# Swapping residues in a nanobody against a DUF1579 protein

The target was a DUF1579 domain-containing protein from Verrucomicrobiota: MKKILTIFAVLNLAIIPQSQASLADKIAEAEAEWIVGIWEGDIDGNKVILTYWWAIKDHVLASHFKSNDTETYSLISLNAETDEVEQTGYDNKGRKQTGSWGPKDDMPMLTLTRKDDSGNTNSMGVAFRRIDQNNIELQIYRVDADGTVADFSEFSMEMKRAKGKKI

The starting nanobody, numbered sequentially along its chain: EVQLVESGGGVVQPGGSLRLSCAASGSTFSNSLMAWYRQAPGKQRELVALIDFLDNTVSADSVKGRFTISRVNAKDTVYLQMNSLRPEDTALYYCYMLDLNPSSDSDYWGQGTLVTVSS

Computed backbone of the complex, before any changes:
């Protein structure tokens, strides 16, 4: 009885995935908890809104991007098998968007990808630079197929935290 | 080297429609951000609409509901459908491309196509 219980306890520990980490743990490790909230910016005076919130506490972050004619809802989760933070979203025409999160220096960066008709992988990096508690800068980077990020951003946009409106 | 060739401009009465086209050559068009800008005489150039490689779009509030940007990667072409045209839409319209391919460090501008809206 004790010998069988000991073997069963060891087998259960060996079967438990090493990744007990949550998405919240990954965000805390990256010191990126500040990303949660409503961010307003503009492109040449044209308003855009980017919102992050917990859809499922600690495990699933949701995002919403809105311009005056495009809207995308996404879910962000930790893939326990690959240890990658993955993002999948759909826009206002039902088109799928996929990406993954990783670091660019000290910034969290979303790399968005899509294969073209020739099978080439097209990629773009969106890095989030914290200016202060209420101000960030989004930076757009070229990213090659092996994940190498260009040294300089091609475009940047300041965003301000909106007041604490309910989602 | 990338070249952008705009077409479809012209003279139209208020309430009319035009479709602008911009054909790109010399790059992988599918991995780009495309935009239309306009500049009226004596004014600064302004964004009209932009479309990225995922087809996310941003349009100026002044044209929302009237203008639509689209792209057809198989034709290396971006379009601007302009409906319910107004005199204040009179401007030179420029195509813009930001090439996101890792081997490119360049953005590109077309020479422009003139749109005149008058009675």
């Amino acid at each position: 009885m004790k010998k069988i219980l000991t073997i069963f306890a060891v087998l259960n520990l060996a079967i438990i995935p090493q990744s007990q980490a949550s998405l919240a743990d990954k965000i805390a490790e990256a010191e990126a908890e500040w990303i949660v909230g409503i961010w307003e910016g503009d492109i040449d005076g044209n308003k855009v809104i980017l919102t992050y919130w917990w859809a499922i506490k600690d495990h699933v972050l949701a995002s919403h991007f809105k311009s005056n004619d495009t809207e995308t809802y996404s879910l962000i989760s930790l893939n326990a098998e690959t240890d990658e933070v993955e993002q999948t979203g759909y826009d206002n025409k039902g088109r799928k968007q996929t990406g993954s999160w990783g670091p660019k220096d000290d910034m969290p960066m979303l790399t968005l990808t899509r294969k073209d008709d020739s099978g080439n992988t097209n990629s773009m990096g969106v890095a989030f630079r914290r200016i202060d508690q209420n101000n960030i800068e989004l930076q757009i980077y070229r990213v090659d197929a092996d994940g190498t990020v260009a040294d300089f951003s091609e475009f940047s946009m300041e965003m301000k935290r909106a007041k604490g409106k309910k989602i | 080297e990338v070249q952008l060739v705009e077409s479809g401009g012209g003279v139209v009465q208020p309430g009319g429609s035009l479709r602008l086209s911009c054909a790109a050559s010399g790059s992988t068009f599918s991995n780009s951000l495309m935009a239309w800008y306009r500049q009226a005489p004596g004014k600064q150039r302004e964004l009209v609409a932009l479309i990225d490689f995922l087809d996310n779009t941003v349009s100026a509030d002044s044209v929302k509901g009237r203008f639509t940007i689209s792209r057809v990667n198989a034709k290396d072409t971006v379009y601007l459908q302009m409906n319910s045209l107004r005199p204040e839409d009179t401007a030179l319209y420029y195509c813009y491309m930001l090439d996101l391919n890792p081997s490119s460090d360049s953005d590109y501008w077309g020479q422009g196509t003139l749109v005149t809206v008058s009675s």

All structures and binding effects described here were computed, not measured.

## L54G, L100Y and S106T

In the binder's CDR2 loop, L54 rested against target Q97, L112 and R114. In CDR3, L100 touched target M124 and S106 grazed R142.

Predicted affinity fell sharply from the starting design, which remained the current lead. No reliable pose emerged, though glycine may have removed useful packing.

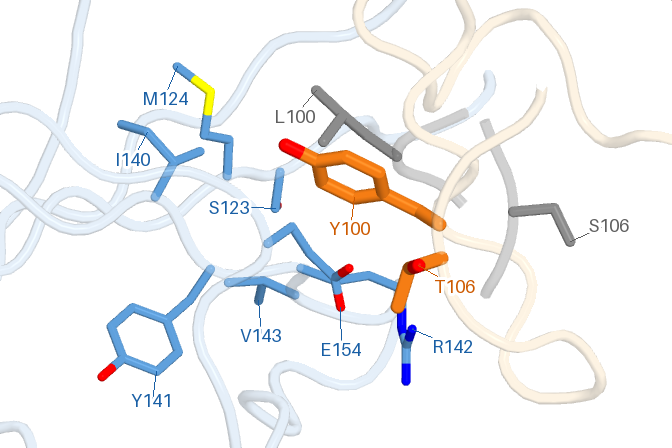
L100Y and S106T near target M124 and R142, with old side chains gray, new ones orange and target residues blue. Each close-up shows one of several predicted models, with close polar atoms joined by dashes; only those that persist from model to model count as bonds in the text.

## S30A, D52Y and L100Y

CDR1's S30 hydrogen-bonded to target D116 and N122. CDR2's D52 brushed target M124, which binder L100 also contacted.

The predicted effect was strongly negative, and the candidate could not be placed reliably. Two tyrosines may have crowded target M124, while alanine lacked serine's bonding hydroxyl.

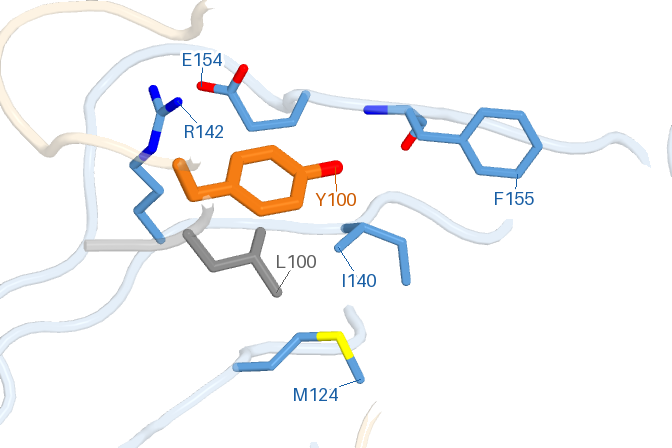
L100Y near target M124, I140 and E154.

## D55G, V58N and L98F

In CDR2, D55 formed salt bridges with target R95 and R114, and V58 touched target S67. CDR3's L98 lay against target E154.

The modelled interface deteriorated badly. N58 bonded to target N68's backbone and F98 reached target F155, but G55 kept only a backbone bond. Losing both salt bridges plausibly outweighed the gains.

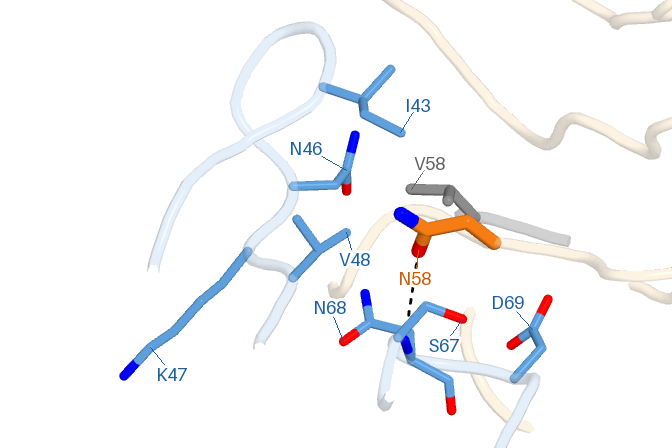
V58N beside target S67 and N68.

## T57V, L98V and S104D

CDR2's T57 hydrogen-bonded to target S67, D69 and T70. In CDR3, L98 met target E154, and S104's backbone bonded to target R142.

This candidate was expected to be a much weaker binder and had no dependable pose. Valine, shaped like threonine but nonpolar, may have suited that polar loop poorly.

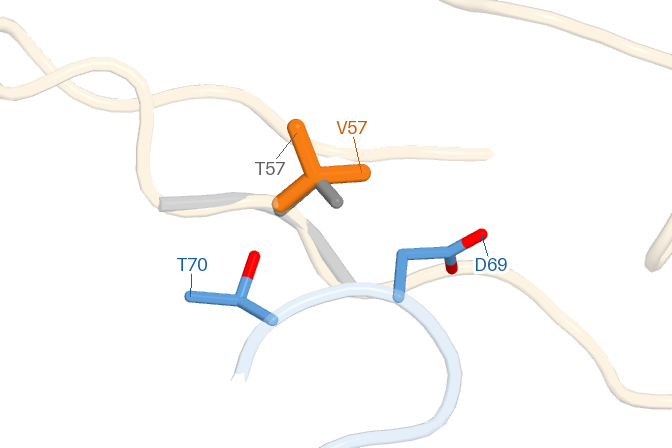
T57V beside target D69 and T70.

## V58I, N101D and S106A

CDR2's V58 leaned on target S67. In CDR3, N101's backbone bonded to target R142, which binder S106 skimmed.

Predicted affinity rose, and this became the current lead. I58 additionally reached target I43 and N46, D101 kept the backbone bond, and A106 made only light contact. Extra packing and a negative charge near target R142 may have helped, although binder D107 now sat near the like-charged target E154.

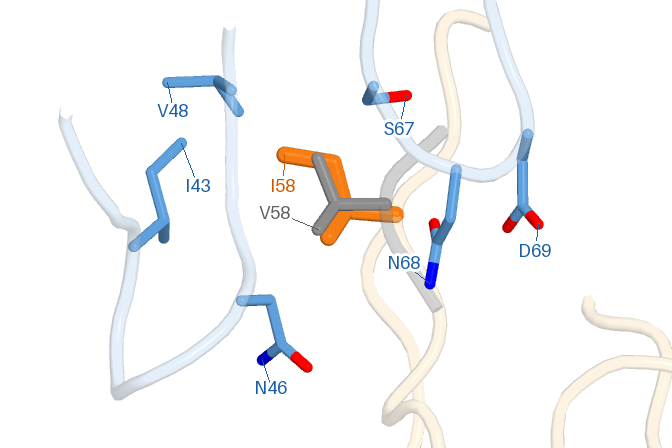
V58I among target I43, N46 and S67.

## D55E and T57S

Within CDR2, D55 paired with target R95 and R114, while T57's hydroxyl bonded to target D69.

The modelled interface improved, and both swaps were carried forward. E55 bridged only to target R95, and S57's hydroxyl bonded to target T70. Binder L47 and S59 gained backbone bonds to target N46, suggesting that these conservative swaps let neighbouring segments settle better.

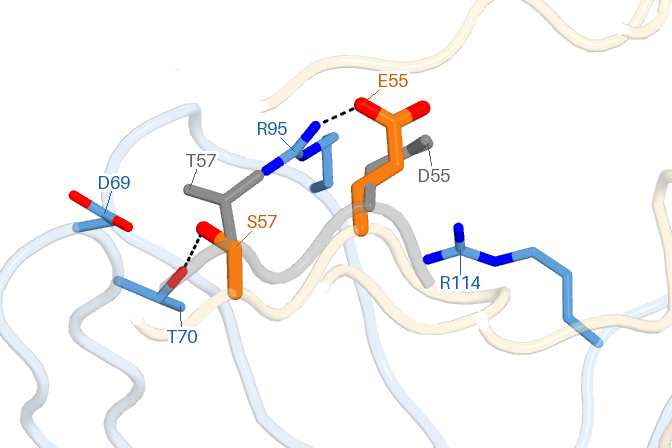
D55E and T57S with target D69, T70, R95 and R114.

## D52T and D99T

CDR2's D52 now rested on target M124, and the backbone of CDR3's D99 bonded to target R142.

The predicted effect was negative, so neither swap was kept. T99 added a hydrogen bond to target R142, but T52 had no stable contact. Lost packing, or less negative charge near the arginine, could explain the decline.

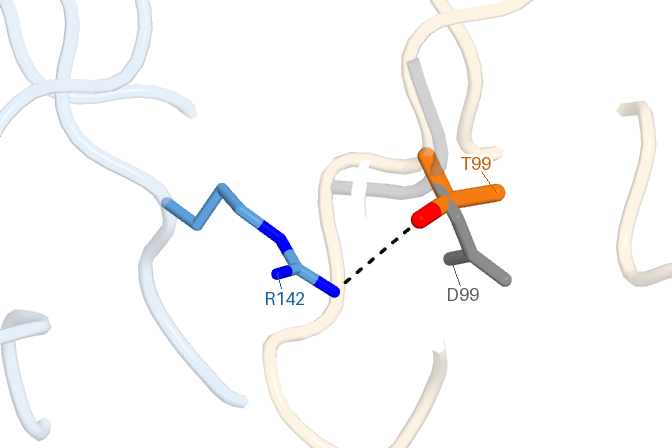
D99T beside target R142.

## N31Y, E55W and S104Y

These swaps spanned all three binding loops. N31 touched target N122, E55 paired with target R95, and S104's backbone bonded to target R142.

Predicted affinity dropped steeply. Y31 reached target R142 and W55 lay against target R95 and R114, but the salt bridge vanished, Y104 disengaged and the pose shifted. Aromatic bulk apparently could not replace the polar contacts.

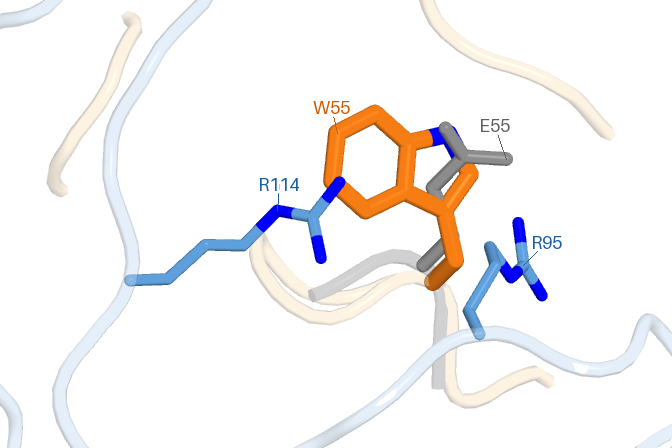
E55W with target R95 and R114.

## N56K, S57T and P102L

In CDR2, N56 hydrogen-bonded to target Q97, and S57's hydroxyl to target T70. CDR3's P102 contacted target R142, V143 and D144.

The result was expected to be a far weaker binder. L102 reached target T148 and A150, but both CDR2 side-chain bonds disappeared, with K56 lying against target F65. Lysine was a likely culprit, since an earlier lead had tolerated T57.

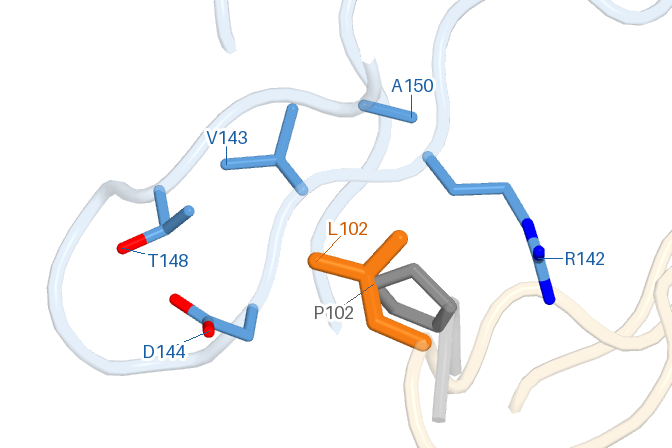
P102L near target R142, D144, T148 and A150.

## P102L, D105A and D107V

In CDR3, P102 sat against target R142 through D144, D105 grazed target R142, and D107 lay near the acidic target E154.

The predicted effect was positive, and all three swaps joined the current lead. L102 again reached target T148 and A150, while A105 and V107 made only glancing contact. Broader packing and relief of charge repulsion probably contributed, though neither was isolated. Leucine's earlier failure may thus have reflected its companion swaps.

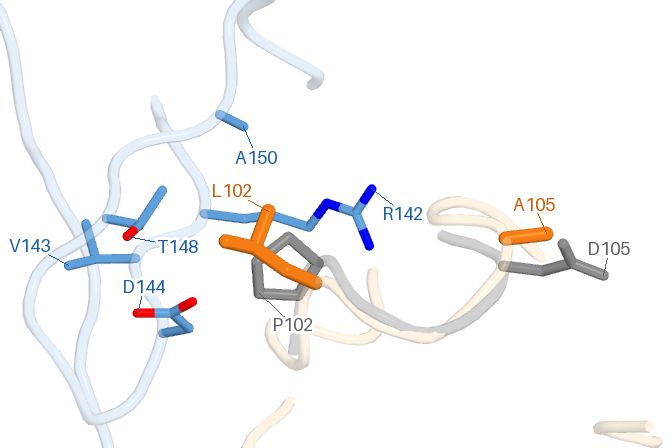
P102L and D105A near target R142, T148 and A150.

## S104I and A105Y

CDR3's S104 made a backbone bond to target R142, which binder A105 only brushed.

Predicted affinity was essentially unchanged, and the current lead stayed. I104 lost contact and Y105 remained peripheral. Target R142 gained a backbone bond from binder S103 and lost one from D99, suggesting that this loop could trade contacts.

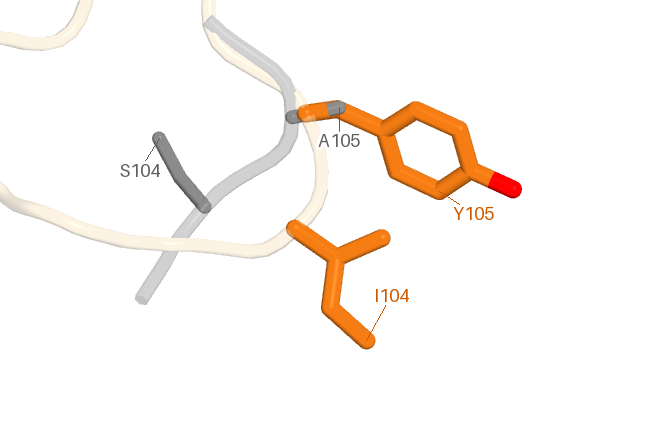
S104I and A105Y, with the old binder overlaid on the new pose.

## E55Y and L102R

CDR2's E55 formed a salt bridge with target R95, while CDR3's L102 covered target R142, D144, T148 and A150.

The modelled interface deteriorated severely. Y55 still touched target R95 without the charge pairing, and R102 contacted only target D144. Its new salt bridge there seemingly could not repay the lost bridge and packing.

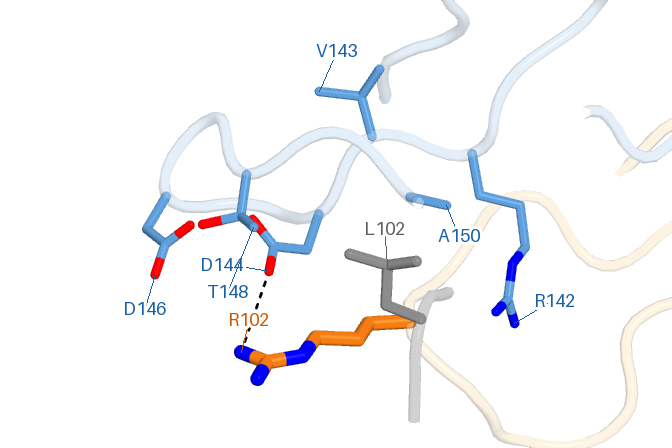
L102R near target R142, D144 and D146.

## S30G, S57R and Y96R

CDR1's S30 bonded to target N122, and CDR2's S57 to target S67 and T70. CDR3's Y96 skimmed target E154 and F155.

Predicted affinity fell a long way. The pose shifted, G30 and R96 held no lasting contacts, and R57 approached target R95. Repulsion between those arginines may have compounded the lost hydrogen bonds.

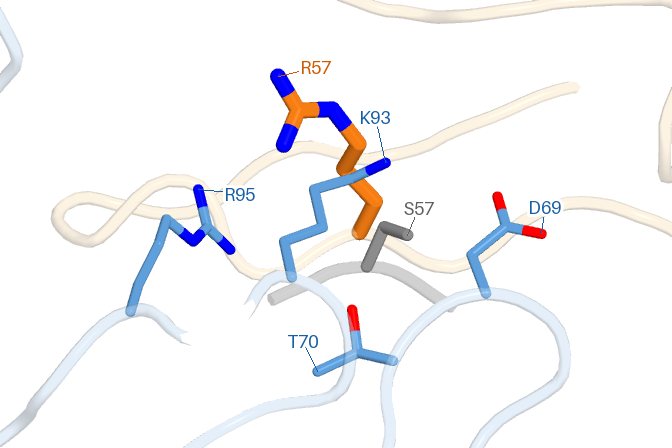
S57R near target D69, T70 and R95.

## L100F and D101M

In CDR3, L100 nestled against target M124, and D101's backbone bonded to target R142.

The predicted effect was heavily negative. F100 contacted target I140, R142 and E154 instead, M101 lost the backbone bond, and the binder shifted. Position 100 may lack room for a ring, consistent with both tyrosine candidates, although each carried other swaps.

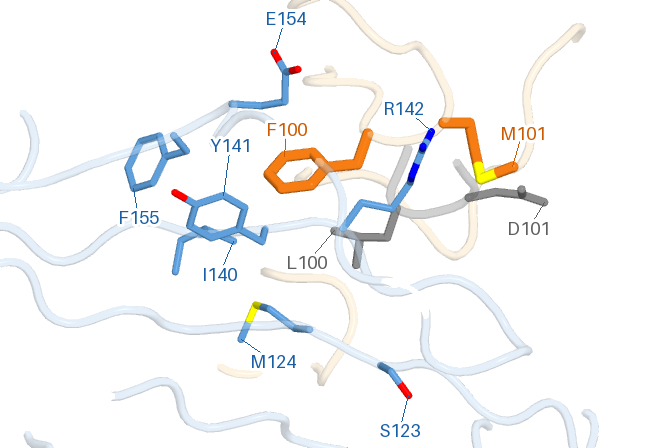
L100F and D101M near target M124, I140, R142 and E154.

## F53L and L100N

CDR2's F53 spread across target strand residues T113, R114, N122, S123 and M124, sharing the last with CDR3's L100.

A much weaker binder was predicted. L53 made only faint contacts, while N100 turned to target E154 and the backbone of F152. Removing hydrophobic cover from target M124 was probably costly.

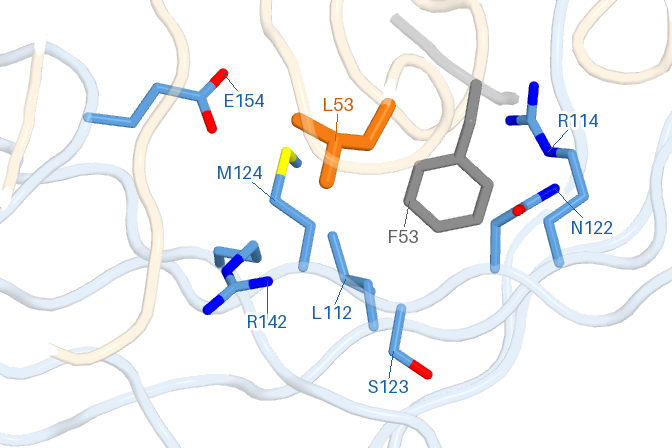
F53L near target R114, N122 and M124.

## L50T, F53M and Y96H

In CDR2, L50 touched target F155, and F53 spanned the target strands around R114 and M124. CDR3's Y96 grazed target E154 and F155.

The modelled interface deteriorated greatly. In a shifted pose, M53 retained only target M124, while T50 and H96 had no steady partners. Flexible methionine seemed a poor substitute for a broad, flat ring.

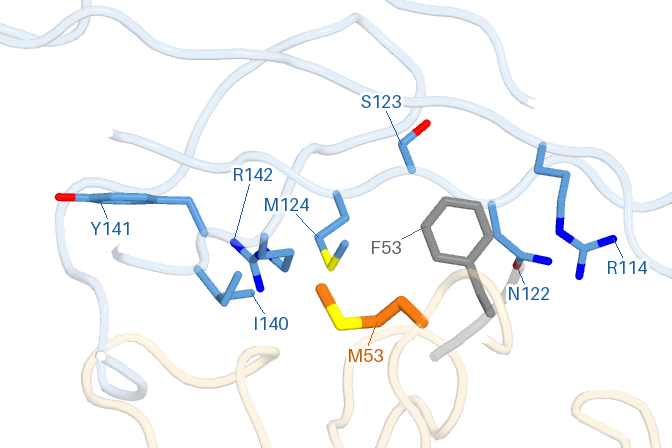
F53M near target R114, N122 and M124.

## D52L and S59N

In CDR2, D52 contacted target M124. S59 bonded through its backbone to target N46, N68 and D69, and through its hydroxyl to D69.

Predicted affinity plunged. Without a trustworthy pose, contacts could not explain why, though asparagine might have disturbed serine's tight bonding network.

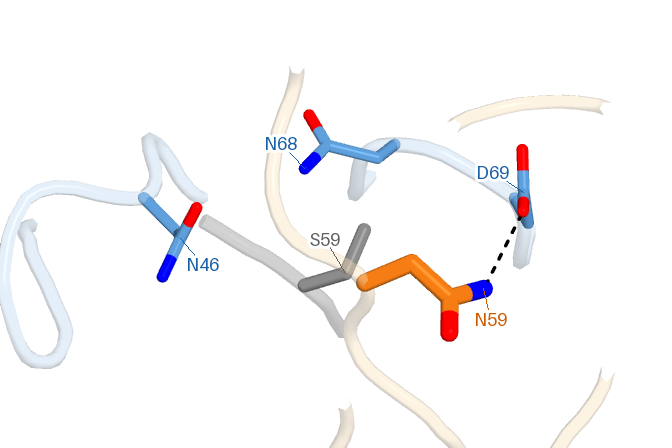
S59N among target N46, N68 and D69.

## L33Y and L54Q

CDR1's L33 lightly touched target M124, and CDR2's L54 rested on target Q97, L112 and R114.

This candidate was expected to bind far more weakly, and its placement was uncertain. Tyrosine may have crowded the site, or glutamine, like glycine earlier, may have sacrificed hydrophobic packing.

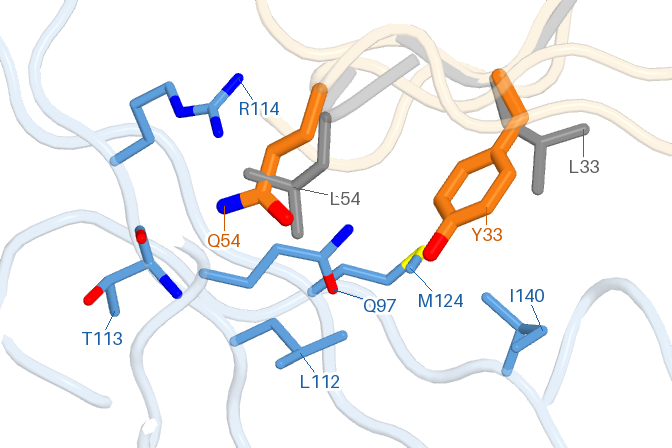
L33Y and L54Q near target Q97, L112, R114 and M124.

## What this target wants from a binder

The best design carried D55E, T57S, V58I, N101D, P102L, D105A, S106A and D107V. It had a confidently modelled interface and was expected to be a much stronger binder than the start.

Its sequence: EVQLVESGGGVVQPGGSLRLSCAASGSTFSNSLMAWYRQAPGKQRELVALIDFLENSISADSVKGRFTISRVNAKDTVYLQMNSLRPEDTALYYCYMLDLDLSSAAVYWGQGTLVTVSS

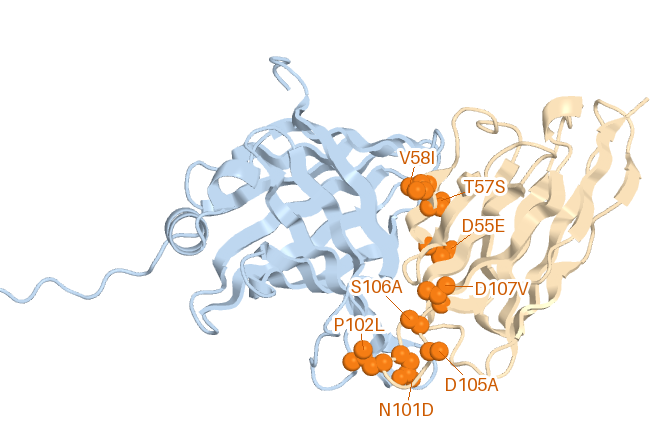
The final complex, with the target pale blue, the binder pale orange and changed side chains as orange spheres.

The predictions favored a CDR2 with an aromatic F53 and a hydrophobic L54 against the target's strands, plus an acid at 55 facing target R95. Compact polar residues at 56, 57 and 59 supplied hydrogen bonds, as did CDR1's S30, while isoleucine at 58 extended the packing.

In CDR3, they favored leucines at 100 and 102, backbone bonds to target R142, and an uncharged residue at 107 near target E154.

They disfavored candidates that removed the ring at 53 or the acid at 55, put a ring at 100, or added positive charge at 56, 57 or 102. Because swaps always came in groups, each preference remains an inference.